A phenylalanine on one strand of the WYL domain-containing protein from Thermicanus was the landmark of this site, with side chains from the first and second VH loops of the starting antibody Fv gathered around it. Nearby lay histidines and a mixture of charged residues.

Target sequence: MRVLLRKALSQQRPIEVIYLDEKGLLTQRVIQVYHFDETHLFGYCFLRREPRTFRLDRILAMTETGKKRSKKIPV

Starting Fv: VH: EVQLQQSGAELVRPGASVKLSCTASGFTFTFWAMHWVKQRPEQGLEWIGRIYPGLGTTRYAPKFQDKATITADTSSNTAYLQLSSLTSEDTAVYYCTRISEDSGDSLAYWGQGTTLTVSS VL: DIQMTQTTSSLSASLGDRVTISCRASQDIDDELNWYQQKPDGTVKLLIYYANRLHSGVPSRFSGSGSGTDYSLTISNLEQEDIATYFCQQARSSPWTFGGGTKLEIK

Folding the sequences together gives this model.
Amino acid sequence: MRVLLRKALSQQRPIEVIYLDEKGLLTQRVIQVYHFDETHLFGYCFLRREPRTFRLDRILAMTETGKKRSKKIPV
Amino acid sequence: EVQLQQSGAELVRPGASVKLSCTASGFTFTFWAMHWVKQRPEQGLEWIGRIYPGLGTTRYAPKFQDKATITADTSSNTAYLQLSSLTSEDTAVYYCTRISEDSGDSLAYWGQGTTLTVSS
Amino acid sequence: DIQMTQTTSSLSASLGDRVTISCRASQDIDDELNWYQQKPDGTVKLLIYYANRLHSGVPSRFSGSGSGTDYSLTISNLEQEDIATYFCQQARSSPWTFGGGTKLEIK
């Protein structure tokens, strides 16, 4: 997970995750990563169309996207 | 331990401006939205707006869009609420808050509040 | 804007009682409803998020329920420390809005 996050951040590419949301539902999200630490990920959530902080322990699966979502990092 | 320490009470005249502060500790300031909430006894709680300090981006309730300016200084871990053209309607307690770790849409940590009195 | 209504502005009950505080939204908020407690000294705490999720450190005698436009906070086995004003708040759409509050007193 952390290696993939570092790669996505350095390449400015979104990641695709399966996230266990606050409702207890599994959701698919595309996230443009801004920063992360050992417990949290701060990024732009394309599903919600706003910045969000995600718990890393609620990310059940993660993959790189093959395409840049935007030339400009959304805020 | 998450802490939000707000500036002291203010007594100001109508027409003036004031800048209230909220100093954060115990968490990474740039990871979390900071919100401001106004409380008047007869009007209850009103959401003013929020800032993401790591981005500097803001959002305001329409009622406050021409009244309030929210800023943050990441070097001092401090969020600010500036209120302009003060009237008696601005007399209130103002709270700074931070969102929950479990939900980005709930306000889990609250400062002690700052009382603003606008009096002629 | 979504308007939040708490029709009961004050409520009096005895220690050990079970009380229910109601909150109505002007439109469906899809369970994006929070409950807050404000003590007489002004201290504010989050109790419930997403309609029925207990915030960390909150006693289990607090619970939330409801869906759509109608939501409730239930306090079981009332204790003296529960003297406070309780606010609901919707997080479905901007601007976020609060109910008018329900002041709980113990007789």
């Amino acid at each position: 997970m952390r290696v993939l996050l570092r790669k996505a951040l350095s390449q400015q590419r979104p990641i695709e995750v399966i996230y266990l949301d606050e409702k207890g539902l599994l959701t698919q999200r595309v996230i443009q990563v801004y920063h992360f630490d050992e417990t949290h990920l701060f990024g732009y959530c394309f599903l919600r169309r706003e910045p969000r902080t995600f718990r890393l322990d609620r990310i059940l699966a993660m993959t790189e996207t093959g395409k840049k979502r935007s030339k400009k990092i959304p805020v | 331990e998450v802490q939000l320490q707000q500036s002291g009470a203010e007594l100001v005249r109508p027409g003036a401006s004031v800048k209230l502060s909220c100093t954060a500790s115990g968490f990474t300031f740039t990871f979390w939205a900071m919100h401001w909430v106004k409380q008047r006894p007869e009007q209850g709680l009103e959401w003013i707006g929020r800032i993401y300090p790591g981005l500097g981006t803001t959002r305001y309730a329409p009622k406050f869009q021409d009244k309030a300016t929210i800023t943050a200084d990441t070097s001092s871990n401090t969020a600010y609420l500036q209120l302009s053209s003060l009237t008696s309607e601005d007399t209130a307690v103002y709270y700074c808050t931070r969102i929950s770790e479990d939900s980005g849409d709930s306000l889990a940590y609250w400062g002690q509040g700052t009382t603003l009195t606008v009096s002629s | 804007d979504i308007q939040m209504t708490q029709t009961t502005s004050s409520l009096s009950a005895s220690l050990g009682d079970r009380v229910t505080i109601s909150c109505r939204a002007s439109q469906d908020i899809d369970d994006e409803l929070n409950w807050y407690q404000q003590k007489p000294d002004g201290t504010v705490k989050l109790l419930i998020y997403y309609a029925n999720r207990l915030h960390s450190g909150v006693p289990s005698r607090f619970s939330g329920s409801g869906s759509g436009t109608d939501y409730s906070l239930t306090i079981s086995n009332l204790e003296q420390e529960d003297i406070a004003t309780y606010f609901c708040q919707q997080a479905r759409s901007s601007p976020w809005t609060f109910g008018g509050g329900t002041k709980l007193e113990i007789k």

All structures here were modeled, and every statement about binding is a prediction drawn from those models, not a measurement. Numbering is sequential along each chain. Antibody residues are marked VH or VL, and all others belong to the target. Each candidate was built on and compared with the template, the best design up to that point.

## Candidate 1

VH p.Phe31Leu/p.Asp102Ser/p.Ser103Asp changed the starting design. VH Phe31 had rested against His35, Phe36, Asp37, His40 and Phe42, VH Asp102 had paired with Arg55 and Arg58, and VH Ser103 had grazed Glu22.

Predicted affinity increased greatly, making this the template. The leucine kept the same neighbors except His40. The salt bridges at VH 102 disappeared, while VH Asp103 paired with Arg52 and hydrogen-bonded to Glu22. Relocating the negative charge may have helped, although the substitutions were not separated.

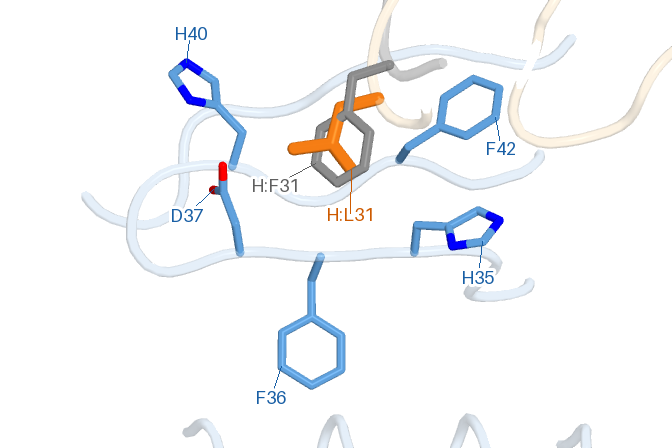
VH p.Phe31Leu beside target His35, Phe36, Asp37, His40 and Phe42, with the old side chain gray, the new one orange and the target blue. Each close-up shows one of several predicted models, with close polar atoms joined by dashes; the text counts only contacts that most of the models share.

## Candidate 2

VH p.Thr28Asp/p.Gly54Asn came with VL p.Arg53Thr. VH Thr28 had hydrogen-bonded to Asp37, the VH Gly54 backbone to His35, and VL Arg53 had paired with Glu22 beside Lys23.

Predicted affinity decreased sharply, and no reliable complex emerged. Placing an acid near Asp37, crowding the glycine position or losing the salt bridge could each have contributed.

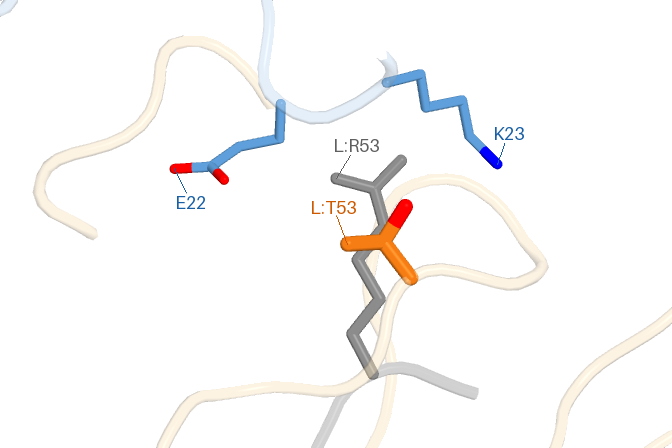
VL p.Arg53Thr with target Glu22 and Lys23.

## Candidate 3

VH p.Leu55Met replaced a leucine nestled against Tyr34 and Phe42.

This alone caused a large decrease in predicted affinity and left the binding arrangement uncertain. Leucine's compact branch probably fitted the aromatic surface better than flexible methionine.

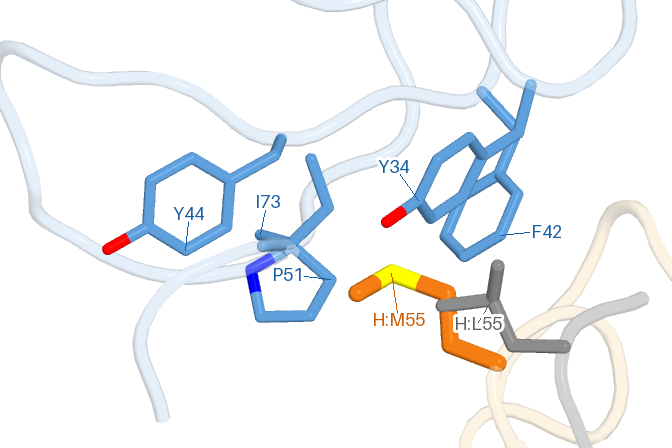
VH p.Leu55Met among target Tyr34, Phe42, Tyr44, Pro51 and Ile73.

## Candidate 4

VH p.Trp32Phe shrank a ring lying against His40 and Thr53.

Predicted affinity increased, and this became the template. Phenylalanine retained both neighbors, while VH Leu31 and VH Glu101 gained contact with His40. The smaller ring may have let the surrounding loops settle around that histidine.

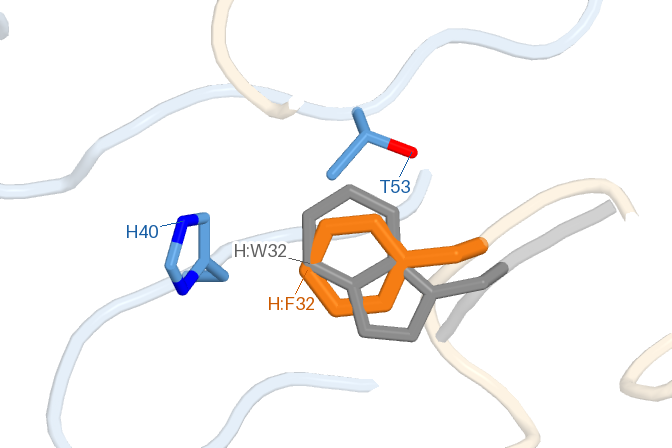
VH p.Trp32Phe with target His40 and Thr53.

## Candidate 5

In VH p.Leu55Met/p.Ser102Asp, the leucine had touched Tyr34, Phe42 and Pro51. The serine had hydrogen-bonded to Tyr19 and lain against Glu22 and Arg55.

The result was a steep decrease in predicted affinity. Methionine kept the leucine's neighbors and aspartate gained a salt bridge to Arg58, so the contacts did not explain it. Candidate 3 made methionine the likelier cause.

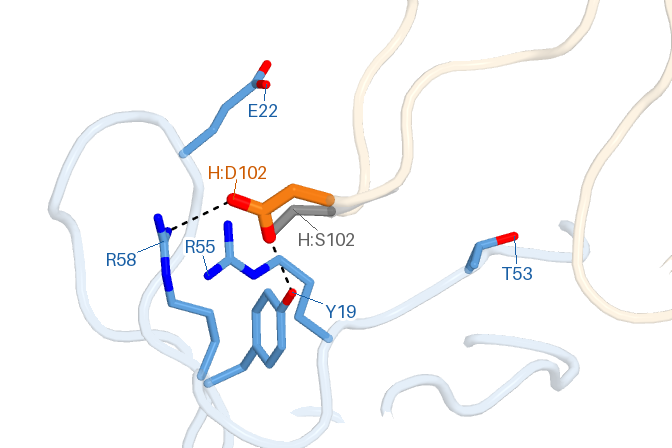
VH p.Ser102Asp with target Tyr19, Glu22, Thr53, Arg55 and Arg58.

## Candidate 6

VH p.Phe32Lys/p.Leu55Ile was combined with VL p.Tyr49Arg. VH Phe32 had touched His40 and Thr53, VH Leu55 the patch around Phe42, and framework VL Tyr49 had leaned on Glu22.

Predicted affinity decreased greatly, with no dependable placement of the Fv. Trading aromatic rings for charges and moving the leucine's branch point may all have disturbed the fit.

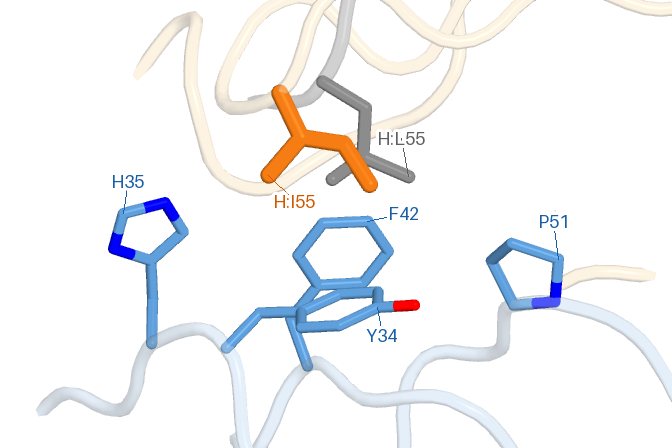
VH p.Leu55Ile with target Tyr34, His35, Phe42 and Pro51.

## Candidate 7

VH p.Tyr52Asn/p.Thr57Asp/p.Glu101Asp altered two loops. VH Tyr52 had contacted Phe42 and Pro51, VH Thr57 had touched Val75, and VH Glu101 had hydrogen-bonded to His40 and paired with Arg55.

An increase in predicted affinity made this the template. VH Asn52 still touched Phe42, whereas VH Asp57 only brushed Pro51. VH Asp101 kept the His40 bond and exchanged the salt bridge for a backbone hydrogen bond with Arg55. Elsewhere, VH Thr30 and VH Gly54 regained His35, and VH Arg59 paired with Glu50. Shorter side chains perhaps allowed closer seating.

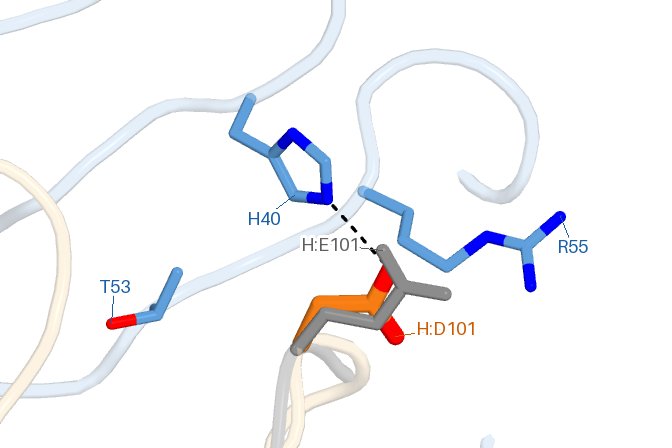
VH p.Glu101Asp with target His40, Thr53 and Arg55.

## Candidate 8

VH p.Leu31Phe/p.Ser102Asp restored two starting residues. The leucine had occupied the patch from His35 to Phe42, and the serine had touched Arg55.

Predicted affinity decreased substantially. Phenylalanine kept the same neighbors, but the VH Gly54 bond to His35 vanished. The aspartate reached Arg58 while approaching negatively charged Glu22. Extra bulk or repulsion could have been responsible.

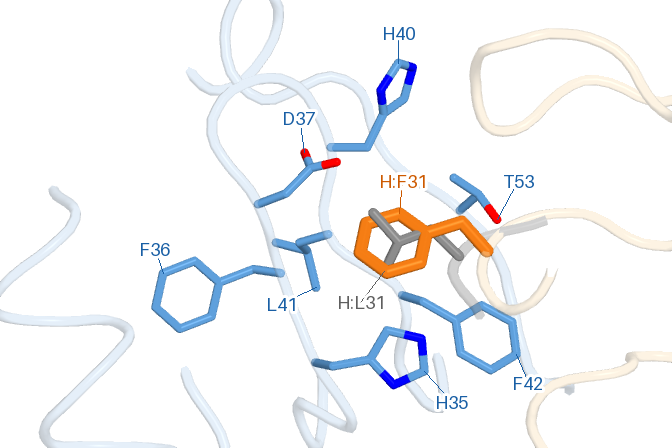
VH p.Leu31Phe with target His35, Phe36, Asp37, His40, Leu41, Phe42 and Thr53.

## Candidate 9

VH p.Ser102Asp was paired with VL p.Glu32Lys. The serine had rested on Arg55, and the glutamate had no consistent partner.

Predicted affinity was essentially unchanged, so the template stayed. VH Asp102 formed a salt bridge with Arg55, while VL Lys32 sat near the similarly charged Arg48. These effects may have canceled, or both may have been small.

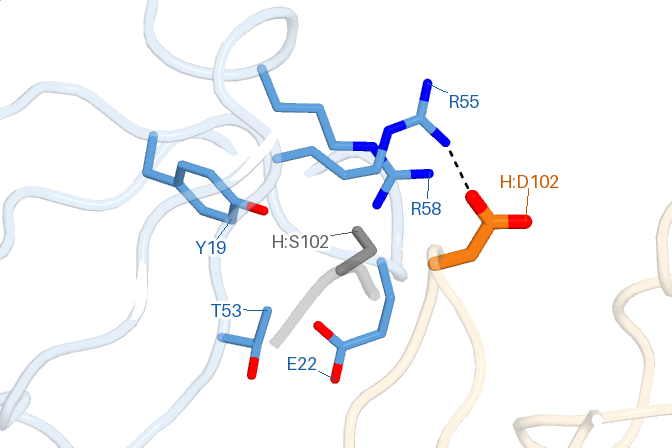
VH p.Ser102Asp beside target Tyr19, Glu22, Thr53, Arg55 and Arg58.

## Candidate 10

VH p.Phe32Ser accompanied VL p.Arg53Lys. The phenylalanine had covered His40 and Thr53, and the arginine had lain along Lys23, hydrogen-bonding to its backbone.

A large decrease in predicted affinity followed. Both replacements merely skimmed the target, and VH Leu31 lost His40. Serine was probably too small to fill the space, and lysine lacked arginine's broad hydrogen-bonding head.

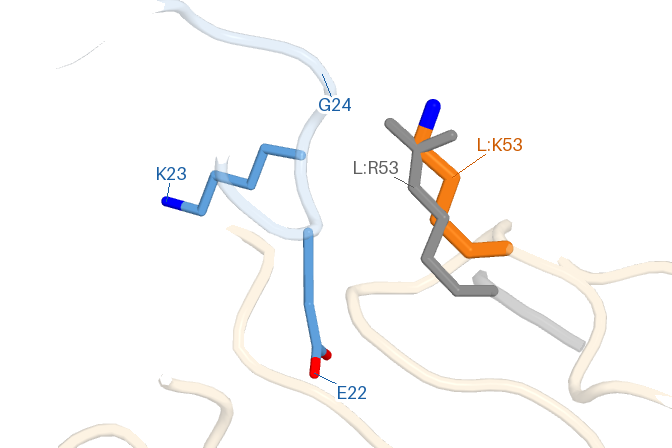
VL p.Arg53Lys with target Glu22, Lys23 and Gly24.

## Candidate 11

VH p.Leu31Glu/p.Ser100Asn came with VL p.Tyr49Lys. VH Leu31 had sat in the patch containing Asp37 and Phe42, VH Ser100 had grazed Thr53, and VL Tyr49 had touched Glu22.

Predicted affinity decreased steeply, and the model found no convincing complex. Burying an acid beside Asp37 was a plausible cause, though not an isolated one.

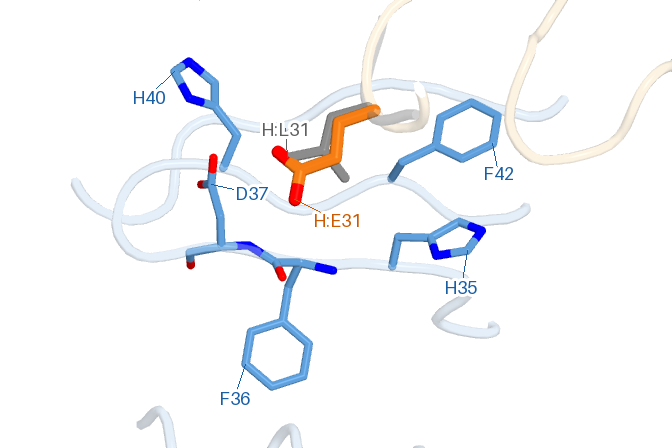
VH p.Leu31Glu, overlaid on the template's pose, with target His35, Phe36, Asp37, His40 and Phe42.

## Candidate 12

VH p.Asp101Asn joined VL p.Asp31Leu/p.Tyr50Phe. VH Asp101 had bonded to His40 and the Arg55 backbone, VL Asp31 had no regular contact, and VL Tyr50 had rested on Lys23.

The combination greatly decreased predicted affinity. The VL contacts were unchanged, but VH Asn101 lost its hydrogen bonds and only touched His40. This suggested that the carboxylate mattered.

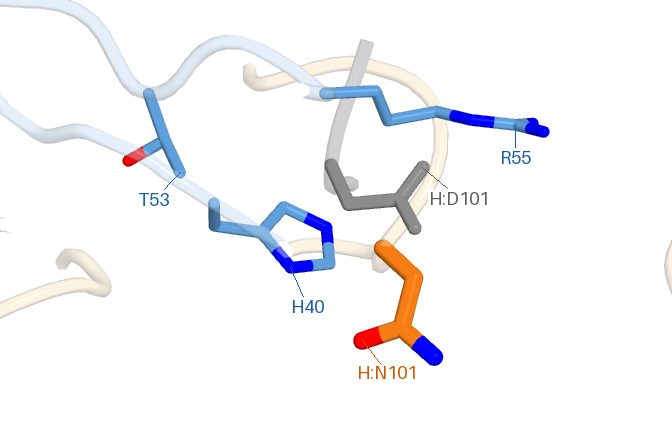
VH p.Asp101Asn with target His40, Thr53 and Arg55.

## Candidate 13

In VH p.Asn52Asp/p.Asp103Glu, the asparagine had touched Phe42. The aspartate had by now settled against Phe54, pairing with Arg29, Arg48 and Arg52 and making a backbone bond with Thr53.

Predicted affinity decreased sharply, without a trustworthy arrangement to inspect. Glutamate may have been too long for the arginine cluster, or a charge beside Phe42 too costly.

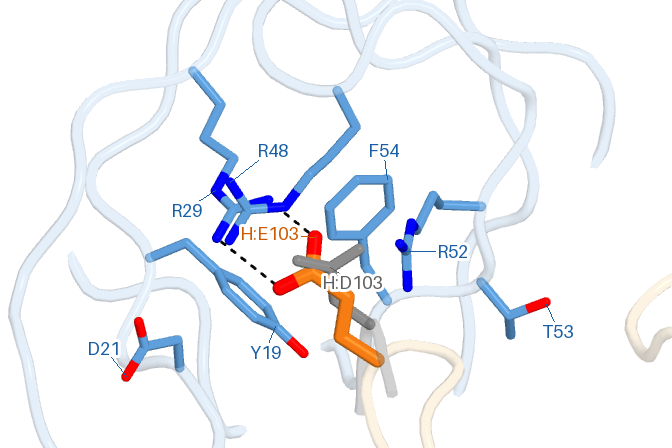
VH p.Asp103Glu with target Tyr19, Asp21, Arg29, Arg48, Arg52, Thr53 and Phe54.

## Candidate 14

VL p.Glu32Lys/p.Tyr50Glu replaced a glutamate with no stable partner and a tyrosine lying against Lys23.

Predicted affinity increased, giving a new template. VL Lys32 had no lasting contact and VL Glu50 scarcely reached Lys23, but VL Arg53 now lay against Glu22 and bonded to its backbone. Removing the ring may have allowed that shift, though the direct contacts explained little.

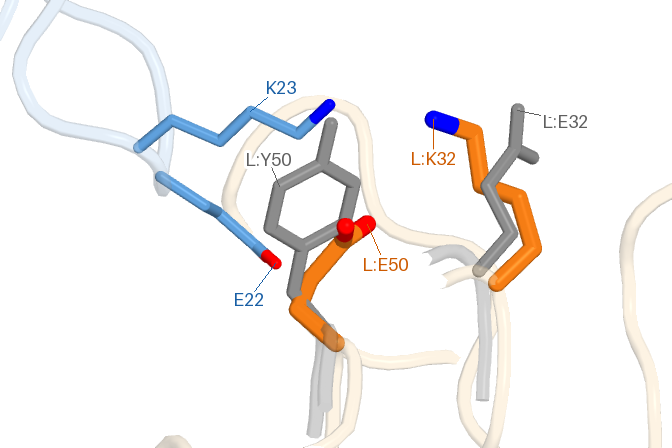
VL p.Glu32Lys/p.Tyr50Glu with target Glu22 and Lys23.

## Candidate 15

VH p.Asp103Ser was combined with VL p.Glu50Tyr. The aspartate had engaged Arg29, Arg48 and Arg52, while the glutamate had brushed Lys23.

Here predicted affinity decreased. The tyrosine touched Glu22 and hydrogen-bonded to Lys23, but the serine bonded only to Glu22. The lost salt bridges probably outweighed any gain.

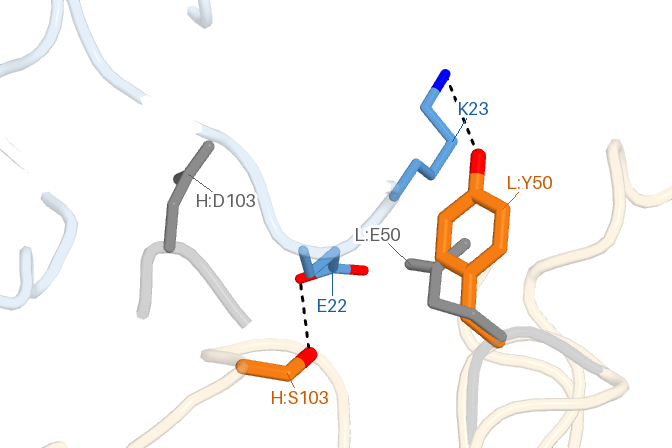
VH p.Asp103Ser and VL p.Glu50Tyr with target Glu22 and Lys23, the template overlaid on the candidate's pose.

## Candidate 16

VH p.Thr28Ile/p.Leu55Ser/p.Asp101Asn replaced a threonine bonded to Asp37, the leucine against Tyr34, Phe42 and Pro51, and an aspartate bonded to His40.

Predicted affinity showed a large decrease, and the Fv could not be placed reliably. Each substitution plausibly weakened an existing interaction, so none could be singled out.

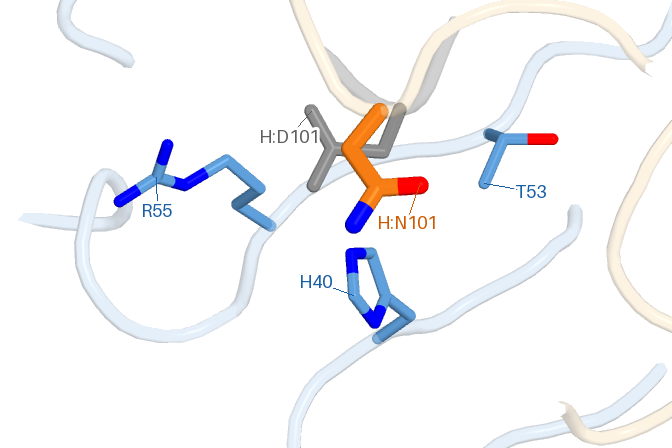
VH p.Asp101Asn, overlaid on the template's pose, with target His40, Thr53 and Arg55.

## Candidate 17

VH p.Asp103Ser alone removed the carboxylate held among Arg29, Arg48 and Arg52.

Predicted affinity decreased. The serine touched only Glu22, VH Ser102 lost its bond to Tyr19, and VH Asp105 came close to acidic Glu22. The aspartate therefore seemed both to anchor and to position its loop.

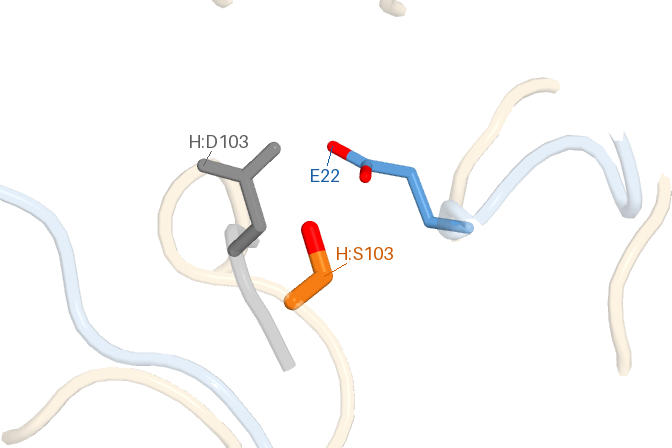
VH p.Asp103Ser with target Glu22, the template overlaid on the candidate's pose.

## What the predictions favored

Candidate 14 was the best overall, with a confidently modeled interface and far higher predicted affinity than the start. It carried the substitutions from candidates 1, 4, 7 and 14.

Final Fv: VH: EVQLQQSGAELVRPGASVKLSCTASGFTFTLFAMHWVKQRPEQGLEWIGRINPGLGDTRYAPKFQDKATITADTSSNTAYLQLSSLTSEDTAVYYCTRISDSDGDSLAYWGQGTTLTVSS VL: DIQMTQTTSSLSASLGDRVTISCRASQDIDDKLNWYQQKPDGTVKLLIYEANRLHSGVPSRFSGSGSGTDYSLTISNLEQEDIATYFCQQARSSPWTFGGGTKLEIK

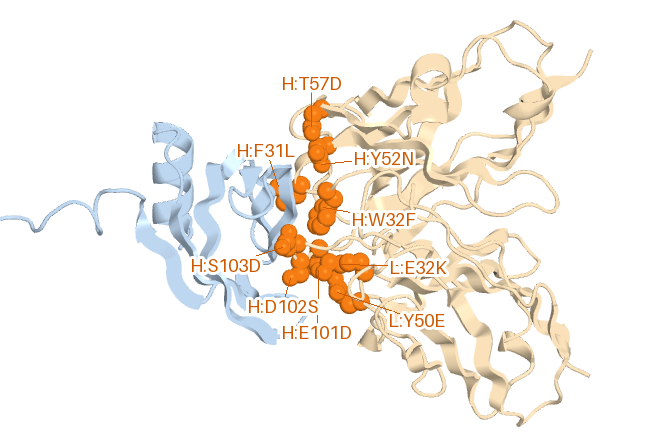
The final complex, with the target pale blue, the Fv pale orange and side chains differing from the start as orange spheres.

The predictions favored moderately sized hydrophobic residues on the target's aromatic face: leucines at VH 31 and VH 55 around Phe42, and phenylalanine at VH 32 against His40 and Thr53. They also favored short acids, with VH Asp103 among Arg29, Arg48 and Arg52, supported by VH Asp105, and VH Asp101 at His40. At the edges, VH Thr28 met Asp37, VH Arg59 met Glu50, and VL Tyr49 and VL Arg53 met Glu22.

The clearest things to avoid were methionine at VH 55 and serine at VH 103, each tested alone. Evidence from combinations also argued against charges at VH 31 or VH 32, asparagine at VH 101 and glutamate at VH 103. Aspartate at VH 102 never came with a predicted gain, despite forming salt bridges.